The target is a YdhG-like domain-containing protein from an unclassified Candidatus Dadabacteria bacterium.

Target sequence, possibly one domain of the protein: MTIDEYMAKVPAGRRGRVEEIMGRTRSWFPDARITIRYRIPTFVIGRNWVSVANQKGYVSVYTCSQEHIAPYIEKHPGIKHGTGCLNFRDRDEIDFGDLMEVVSRALTMKKA

Starting antibody Fv, with VH and VL each numbered sequentially: VH: EVQLVESGGVLVKPGGSLKLSCAASGFTFSDYEMSWVRQTPEKRLEWVATIFQDGGKTYYTDDVKGRFTVSRDNARNNLFLQMSHLRSEDTGIYYCSRMDFIPDFEFWGRGTTLTVSS VL: DIQMTQSPTSLSVSVGETVTITCRISENDGDFFAWYQQKEGKSPQLLVYAASNLADGVPSRFSGSGSGTQYSLKINSLQSEDFGNYYCQHGDDISSTFGGGTKVEIK

Predicted complex (target, then binder):
């Protein structure tokens, strides 16, 4: 599966948001490899990664650790999240300045 | 320090059964996928099986489907490979390996040797 | 089905020479390619992951490259401790495939 094939399957109402998150990530980290891992778009630097996915109820940004998302959820306590992911519902606004910190942590912090 | 220690390899007759174990330490075991990789007497490396963090998904090379079952005990940090209907082609050194999101084998155990012979 | 061809099967080389080992895959379902070194009597050790990243502690004389269906491992100025077997590996979501191996012998 390619990135284009994935994007073609994203519902039209969600596609713009997925594209914007990916486009900003590409701009912030132009040296990251972009691939499909577990059927979702994933940016990779070394052993570090961040993924962007359309889900049933939201667009998710996945990371491997609570440490990566902590700055965002502290500033935005109403955003749905898991252990290492942010889940943006359609009515949620995305603060891309604060998201940049999450993505930066995911792609540059060494794993413990 | 990441440590992986395999055990249980012995001489077994064809058609026999055997369970291999791997004891893991030095990392949060339940955070990682775990794999078995074997090395034949001809020195070929063959991936055998992978199990997801919670044990909910398992994958096998075609040669072993229906004969081998990978499992894990996250409370005790153990990985297992239950083998049945063993063939001479299953002879080799069996390695336990940790895998993360990147699908490679960064850490390998010392291996345990299985010989399947009449 | 992924078919993988690793070449050459063996090399006889002198210390200081440059060695290149190549793997080709029949189709590319993912971007993750790794290289391993195995010295006699030892477990394999990761050298290169995700095509071009050196694993921790691997000397800079090793490098990986490639994309799509062809990948290479290069050893610049080979040292006596570099002899042994080398393997490529492709990994995807549900499976993993190793190359057939390359035996590197000191001439």
């Amino acid at each position: 599966m390619t990135i284009d094939e994935y994007m073609a399957k994203v519902p039209a109402g969600r596609r713009g948001r997925v594209e914007e998150i990916m486009g900003r990530t590409r701009s912030w980290f132009p040296d990251a490899r972009i691939t499909i891992r577990y059927r979702i778009p994933t940016f990779v630097i070394g052993r570090n990664w961040v993924s962007v996915a359309n889900q049933k109820g939201y667009v998710s940004v996945y990371t491997c650790s609570q440490e990566h998302i902590a700055p965002y959820i502290e500033k935005h306590p109403g955003i749905k999240h898991g252990t290492g992911c942010l889940n943006f519902r359609d009515r949620d606004e995305i603060d891309f300045g604060d998201l940049m910190e999450v993505v930066s942590r995911a792609l540059t912090m060494k794993k413990a | 320090e990441v440590q992986l220690v395999e055990s249980g390899g012995v001489l077994v007759k064809p058609g026999g059964s055997l369970k291999l174990s791997c004891a893991a330490s030095g990392f949060t075991f339940s955070d990682y996928e775990m794999s078995w990789v074997r090395q034949t007497p001809e020195k070929r490396l063959e991936w055998v099986a992978t199990i997801f963090q919670d044990g909910g998904k398992t994958y096998y090379t075609d040669d072993v489907k229906g004969r081998f079952t990978v499992s894990r005990d996250n409370a005790r940090n153990n990985l297992f490979l239950q083998m049945s209907h063993l063939r001479s082609e299953d002879t080799g050194i069996y390695y336990c390996s940790r895998m993360d999101f990147i699908p490679d084998f960064e850490f390998w155990g010392r291996g345990t040797t299985l010989t399947v012979s009449s | 089905d992924i078919q993988m061809t690793q070449s050459p099967t063996s090399l006889s080389v002198s210390v200081g020479e440059t060695v290149t080992i190549t793997c080709r895959i029949s189709e590319n379902d993912g971007d993750f390619f790794a290289w391993y070194q195995q010295k006699e009597g030892k477990s394999p050790q990761l050298l290169v992951y995700a095509a071009s990243n050196l694993a921790d502690g691997v000397p800079s004389r090793f490098s990986g490259s490639g994309s799509g269906t062809q990948y290479s491992l290069k050893i610049n100025s080979l040292q006596s401790e570099d002899f042994g077997n080398y393997y490529c590996q492709h990994g995807d979501d549900i499976s993993s495939t190793f190359g057939g191996g390359t035996k590197v012998e000191i001439k």

Every structure and binding outcome here was computed, and nothing was measured experimentally.

## Variant 1: VH P103 and VL D31

The first variant combined VH P103->L in CDR-H3 with VL D31->R in CDR-L1. In the starting design, the proline rested against target R37 and the aspartate against target R33.

The pair was predicted to diminish binding sharply, and the complex could not be modelled reliably. Losing proline may have loosened CDR-H3, while the new arginine may have been repelled by R33. Either could have been responsible, and the starting design remained the current lead.

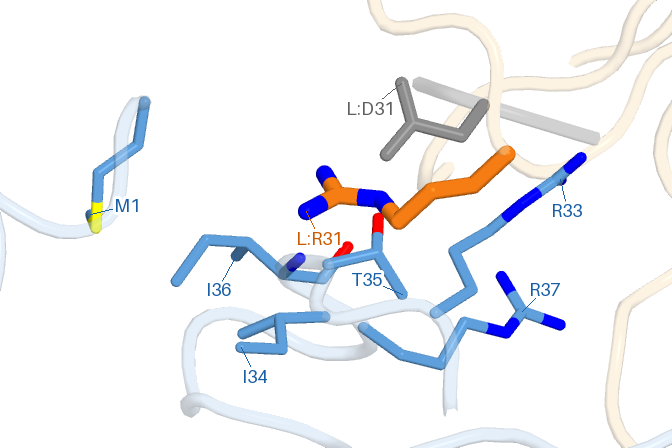
VL D31->R laid onto the starting pose near target R33, T35 and R37, with the old side chain gray, the new one orange and target residues blue. Dashes in these pictures mark polar contacts in a single prediction; the discussion ignores those that don't recur across predictions.

## Variant 2: VL D93

VL D93->K reversed a charge in CDR-L3. The aspartate had formed a salt bridge with target R37, and had both touched target Y38 and hydrogen-bonded to its backbone.

The modelled interface deteriorated severely, leaving no dependable binding arrangement. Lysine cannot accept that hydrogen bond and would bring positive charge toward R37, which probably explains the result. The replacement was dropped.

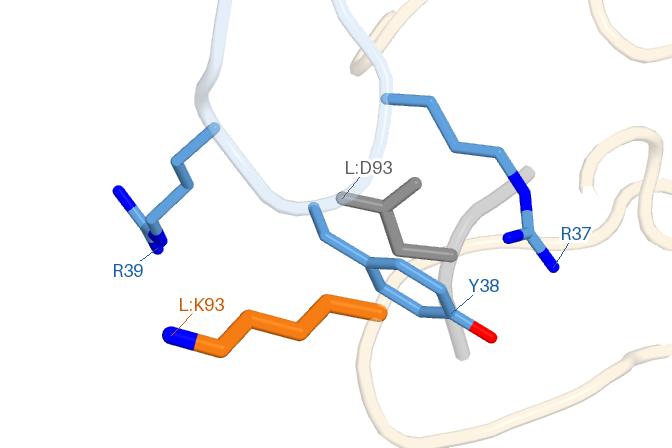
VL D93->K beside target R37, Y38 and R39.

## Variant 3: VL I94

One position along, VL I94->F replaced an isoleucine that had no consistent contact with the target.

This variant outperformed the starting design in silico and became the current lead. F94 lay against target Y38, a loop residue also contacted by VH E33, VH F52 and VL D93. The phenyl ring probably reached surface that isoleucine could not, giving the tyrosine another aromatic neighbor.

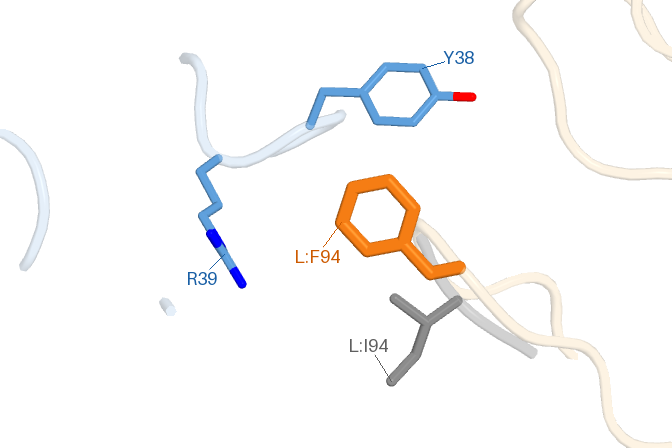
VL I94->F near target Y38 and R39.

## Variant 4: VL D31 and D93

VL D31->L was paired with VL D93->K. In the current lead, D31 made a salt bridge with target R33. D93 bridged to target R37, touched Y38 and hydrogen-bonded to the backbone of Y38 and R39.

The combination was expected to reduce affinity greatly, and it gave no trustworthy model of the complex. D93->K had already done similar damage alone, so this said little about leucine at position 31. Neither replacement was kept.

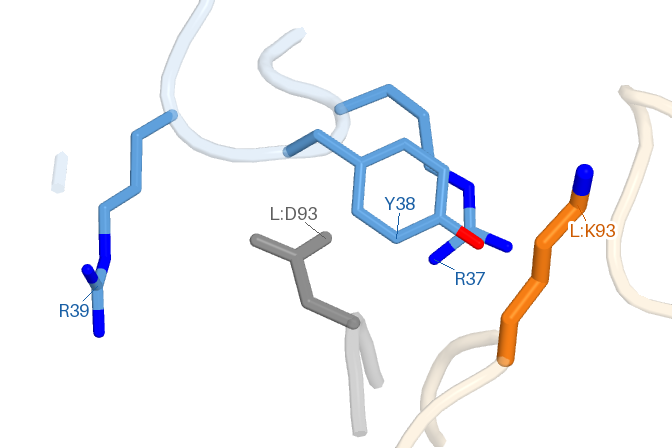
VL D93->K laid onto the current lead's pose beside target R37, Y38 and R39.

## Variant 5: VH I102 and D104

VH I102->V and VH D104->S shortened two CDR-H3 side chains. I102 had nestled against target V44 and R47, while D104 formed a salt bridge with R47.

Together they were predicted to impair binding heavily, with no credible placement on the target. Valine offers less nonpolar surface and serine has no charge, so both may have weakened the hold around R47. Their effects could not be separated, and the current lead stood.

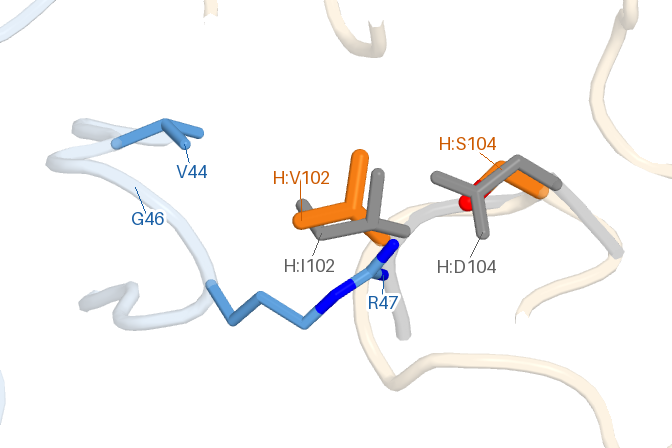
VH I102->V and D104->S laid onto the current lead's pose near target V44, G46 and R47.

## Variant 6: VH E106

VH E106->Y put an aromatic ring in place of a CDR-H3 glutamate that both lay against target R47 and paired with its charge.

The variant underperformed by a wide margin in silico and was set aside. Its binding mode was too uncertain to show new contacts. Tyrosine can stack against arginine, but here that apparently could not substitute for a salt bridge.

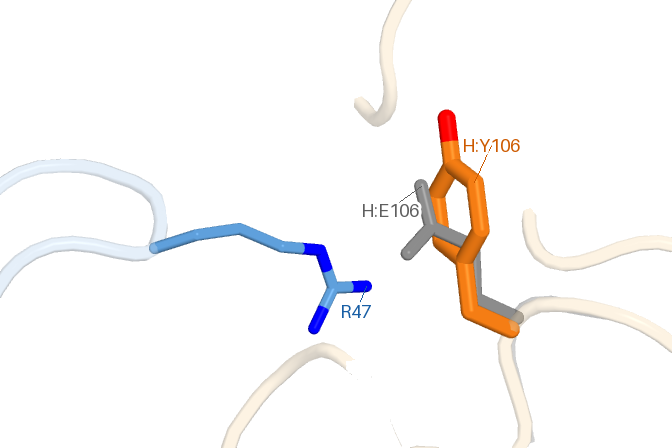
VH E106->Y laid onto the current lead's pose next to target R47.

## Variant 7: VL D31 and S52

VL D31->F removed the aspartate that bridged to target R33. Alongside it, VL S52->E replaced a CDR-L2 serine that only grazed the same arginine.

The modelled interface improved greatly, and this variant became the current lead. F31 spread across target R33, T35 and V44, all strand residues. E52 took over the salt bridge with R33, and VL A50 gained a backbone hydrogen bond to that arginine. The replacements seem to have been complementary, with the ring covering the strand surface while the glutamate satisfied the charge. Neither was tried alone, so the credit belongs to the pair.

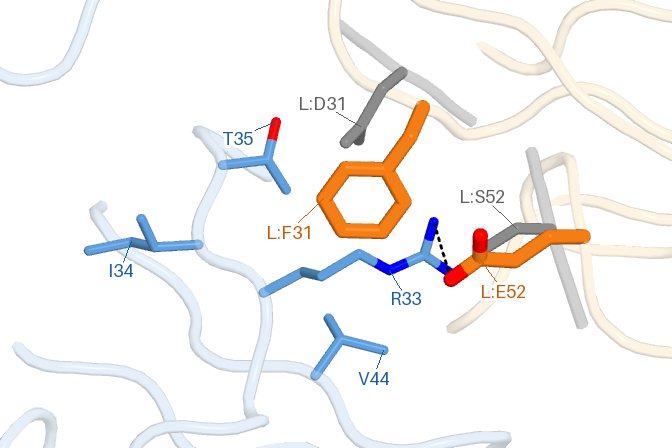
VL D31->F and S52->E near target R33, T35 and V44.

## Variant 8: VH D104 and VL G30

VH D104->E lengthened an acid that paired with target R47. VL G30->L added bulk to CDR-L1, where glycine had just brushed target T35.

Binding was predicted to diminish drastically, and no reliable complex emerged. Although glutamate kept the charge, its extra length may have misplaced the carboxylate. Alternatively, leucine may have crowded or strained CDR-L1. Both replacements were discarded.

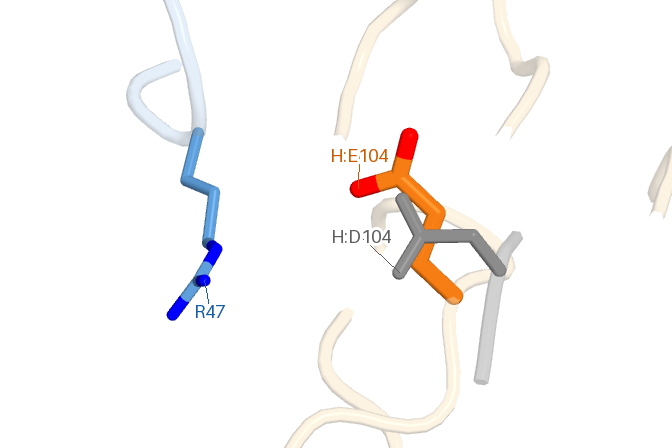
VH D104->E beside target R47.

## Variant 9: VH D100

VH D100->S removed another CDR-H3 charge, from an aspartate that made a salt bridge with target R47.

This single replacement was expected to reduce affinity steeply and was not retained. The antibody had no well-defined position on the target. Negative charge here probably suited the basic surroundings, which included target K111, a partner of D100 in the starting design. The aspartate may also have supported the loop's shape.

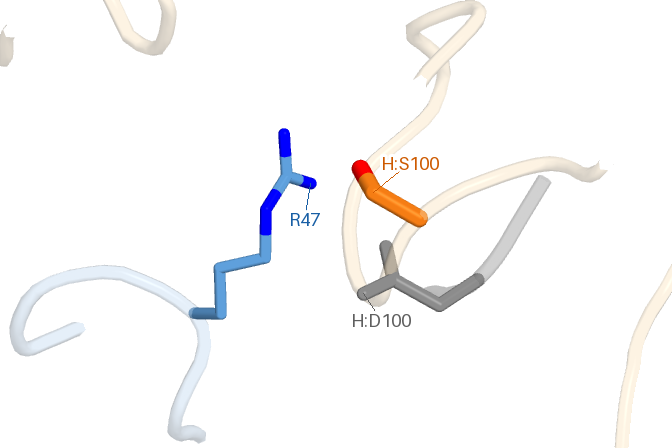
VH D100->S laid onto the current lead's pose near target R47.

## Variant 10: VL Y49

VL Y49->R changed a framework tyrosine that sat against target G46 and R47.

In silico, the variant fell far short of the current lead, which stayed in place. No convincing complex was found. A flat ring probably fitted well against the glycine and the arginine's long side chain, whereas a second arginine would bring like charges together.

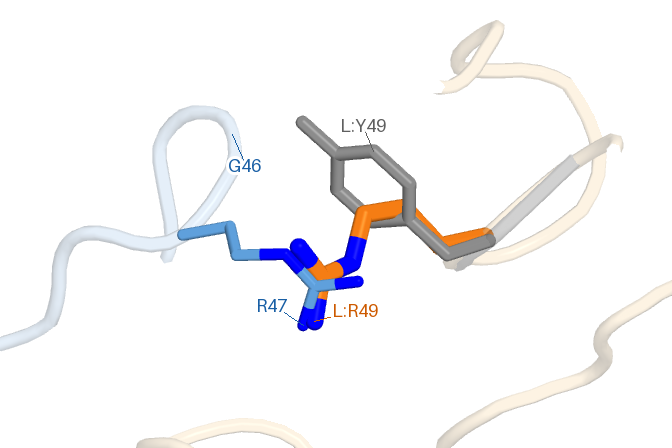
VL Y49->R laid onto the current lead's pose beside target G46 and R47.

## Variant 11: VH I102

VH I102->L moved the branch point of a side chain that, in the current lead, leaned on target R47.

Predicted binding was essentially unchanged, so isoleucine stayed. Leucine kept the contact with R47, presumably because it is similar in size and just as nonpolar. The salt bridge between VH D100 and R47 disappeared without evident cost, suggesting that D100 mattered for more than that pairing.

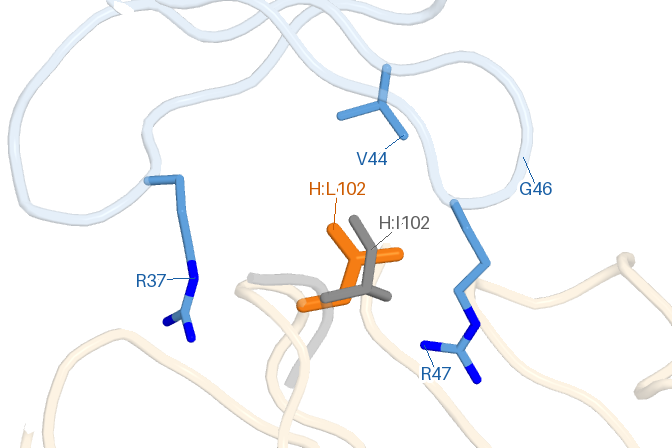
VH I102->L among target R37, V44, G46 and R47.

## Variant 12: VH I102 again

VH I102->M offered a longer, more flexible side chain in place of the isoleucine touching target R47.

It performed about as well as the current lead in silico and was not adopted. Methionine reached both target V44 and R47. Elsewhere, VL D29 gained a hydrogen bond to the backbone of target M1, and VH D100 lost its bridge to R47. The position appeared to tolerate different nonpolar shapes of roughly this size.

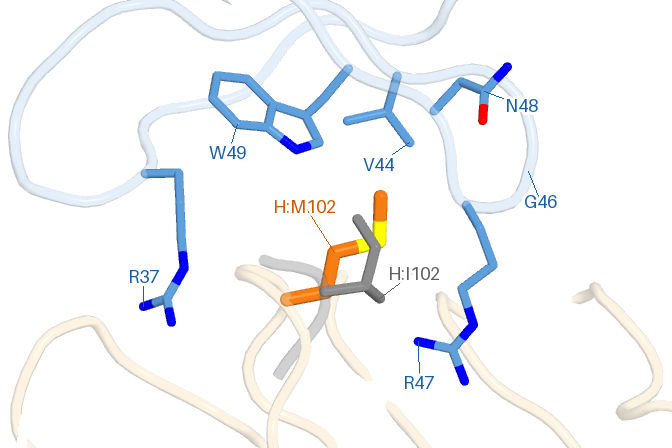
VH I102->M among target V44, R47 and W49.

## Variant 13: VL A50

VL A50->W introduced a large ring into CDR-L2, where alanine's backbone hydrogen-bonded to target R33.

The modelled interface deteriorated badly, and the binding arrangement became uncertain. There was probably no room for tryptophan where the backbone came so close to the target. Alanine was kept.

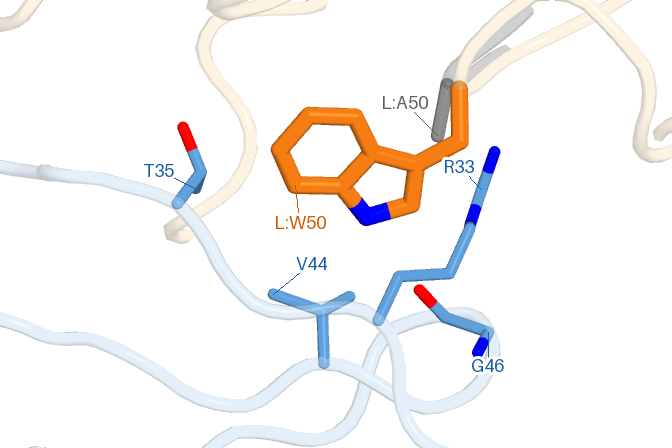
VL A50->W laid onto the current lead's pose near target R33, T35, V44 and G46.

## Variant 14: VH Y32 and VL F31

VH Y32->W enlarged a CDR-H1 residue in marginal contact with target A112. VL F31->L replaced the ring covering target R33, T35 and V44.

The pair was predicted to impair binding and was not carried forward. W32 found no stable partner, while L31 touched the same residues as phenylalanine had. The VL A50 hydrogen bond to R33 and the VH D100 bridge to R47 were both lost. Leucine may have covered the strands less fully, though the tryptophan could also have been responsible.

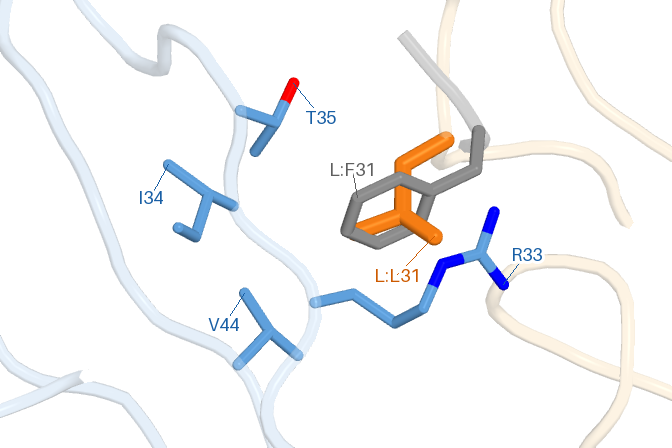
VL F31->L beside target R33, T35 and V44.

## Variant 15: VL G30

VL G30->N placed a small polar side chain at the CDR-L1 glycine that skimmed target T35.

The replacement was predicted to boost binding and was kept. N30 itself still made only slight contact with T35. Its neighbor VL D29 gained a hydrogen bond to the backbone of target M1, while VH D100 and I102 lost their contacts with R47. The M1 bond had also appeared in variant 12 without a net benefit, so the contacts do not clearly explain the gain. Asparagine may have favored a useful loop shape.

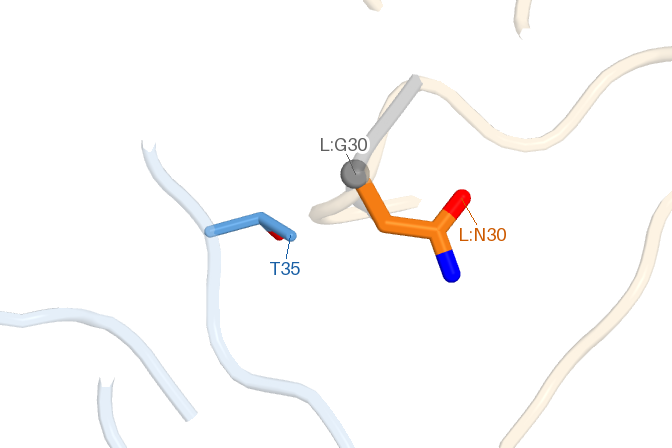
VL G30->N near target T35.

## What this target wants

Variant 15 was the best design overall, with a confidently modelled interface and far better predicted binding than the start. It carried VL G30->N, D31->F, S52->E and I94->F, with VH unchanged.

Final sequence: VH: EVQLVESGGVLVKPGGSLKLSCAASGFTFSDYEMSWVRQTPEKRLEWVATIFQDGGKTYYTDDVKGRFTVSRDNARNNLFLQMSHLRSEDTGIYYCSRMDFIPDFEFWGRGTTLTVSS VL: DIQMTQSPTSLSVSVGETVTITCRISENDNFFFAWYQQKEGKSPQLLVYAAENLADGVPSRFSGSGSGTQYSLKINSLQSEDFGNYYCQHGDDFSSTFGGGTKVEIK

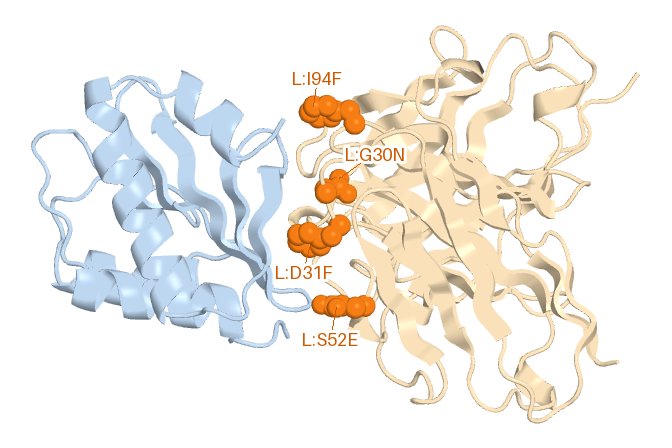
The final complex, with the target pale blue, the binder pale orange and side chains that differ from the start as orange spheres.

The predictions favor acids facing the target's basic residues: VL E52 at R33, VL D93 at R37, VH D104 and E106 at R47, and VH D100 at K111. Single replacements supported D93, D100 and E106 directly, while D104 and E52 were only tested in pairs.

They also favor aromatic rings between those charges. VL F94 joined VH F52 at target Y38, VL F31 covered R33, T35 and V44, and VL Y49 met G46 and R47. VH F101, never varied, contacted R37, Y38, T42 and W49, and VL F32, also untested, lay against T35 and R37. Medium-sized nonpolar residues suited VH 102, and asparagine was preferred to glycine at VL 30.

The models argue against positive charge near the target's arginines, bulk at VL A50, and removing an acid without compensation. The one acid replaced in the final design, VL D31, gave way to a ring just as another acid took over its salt bridge.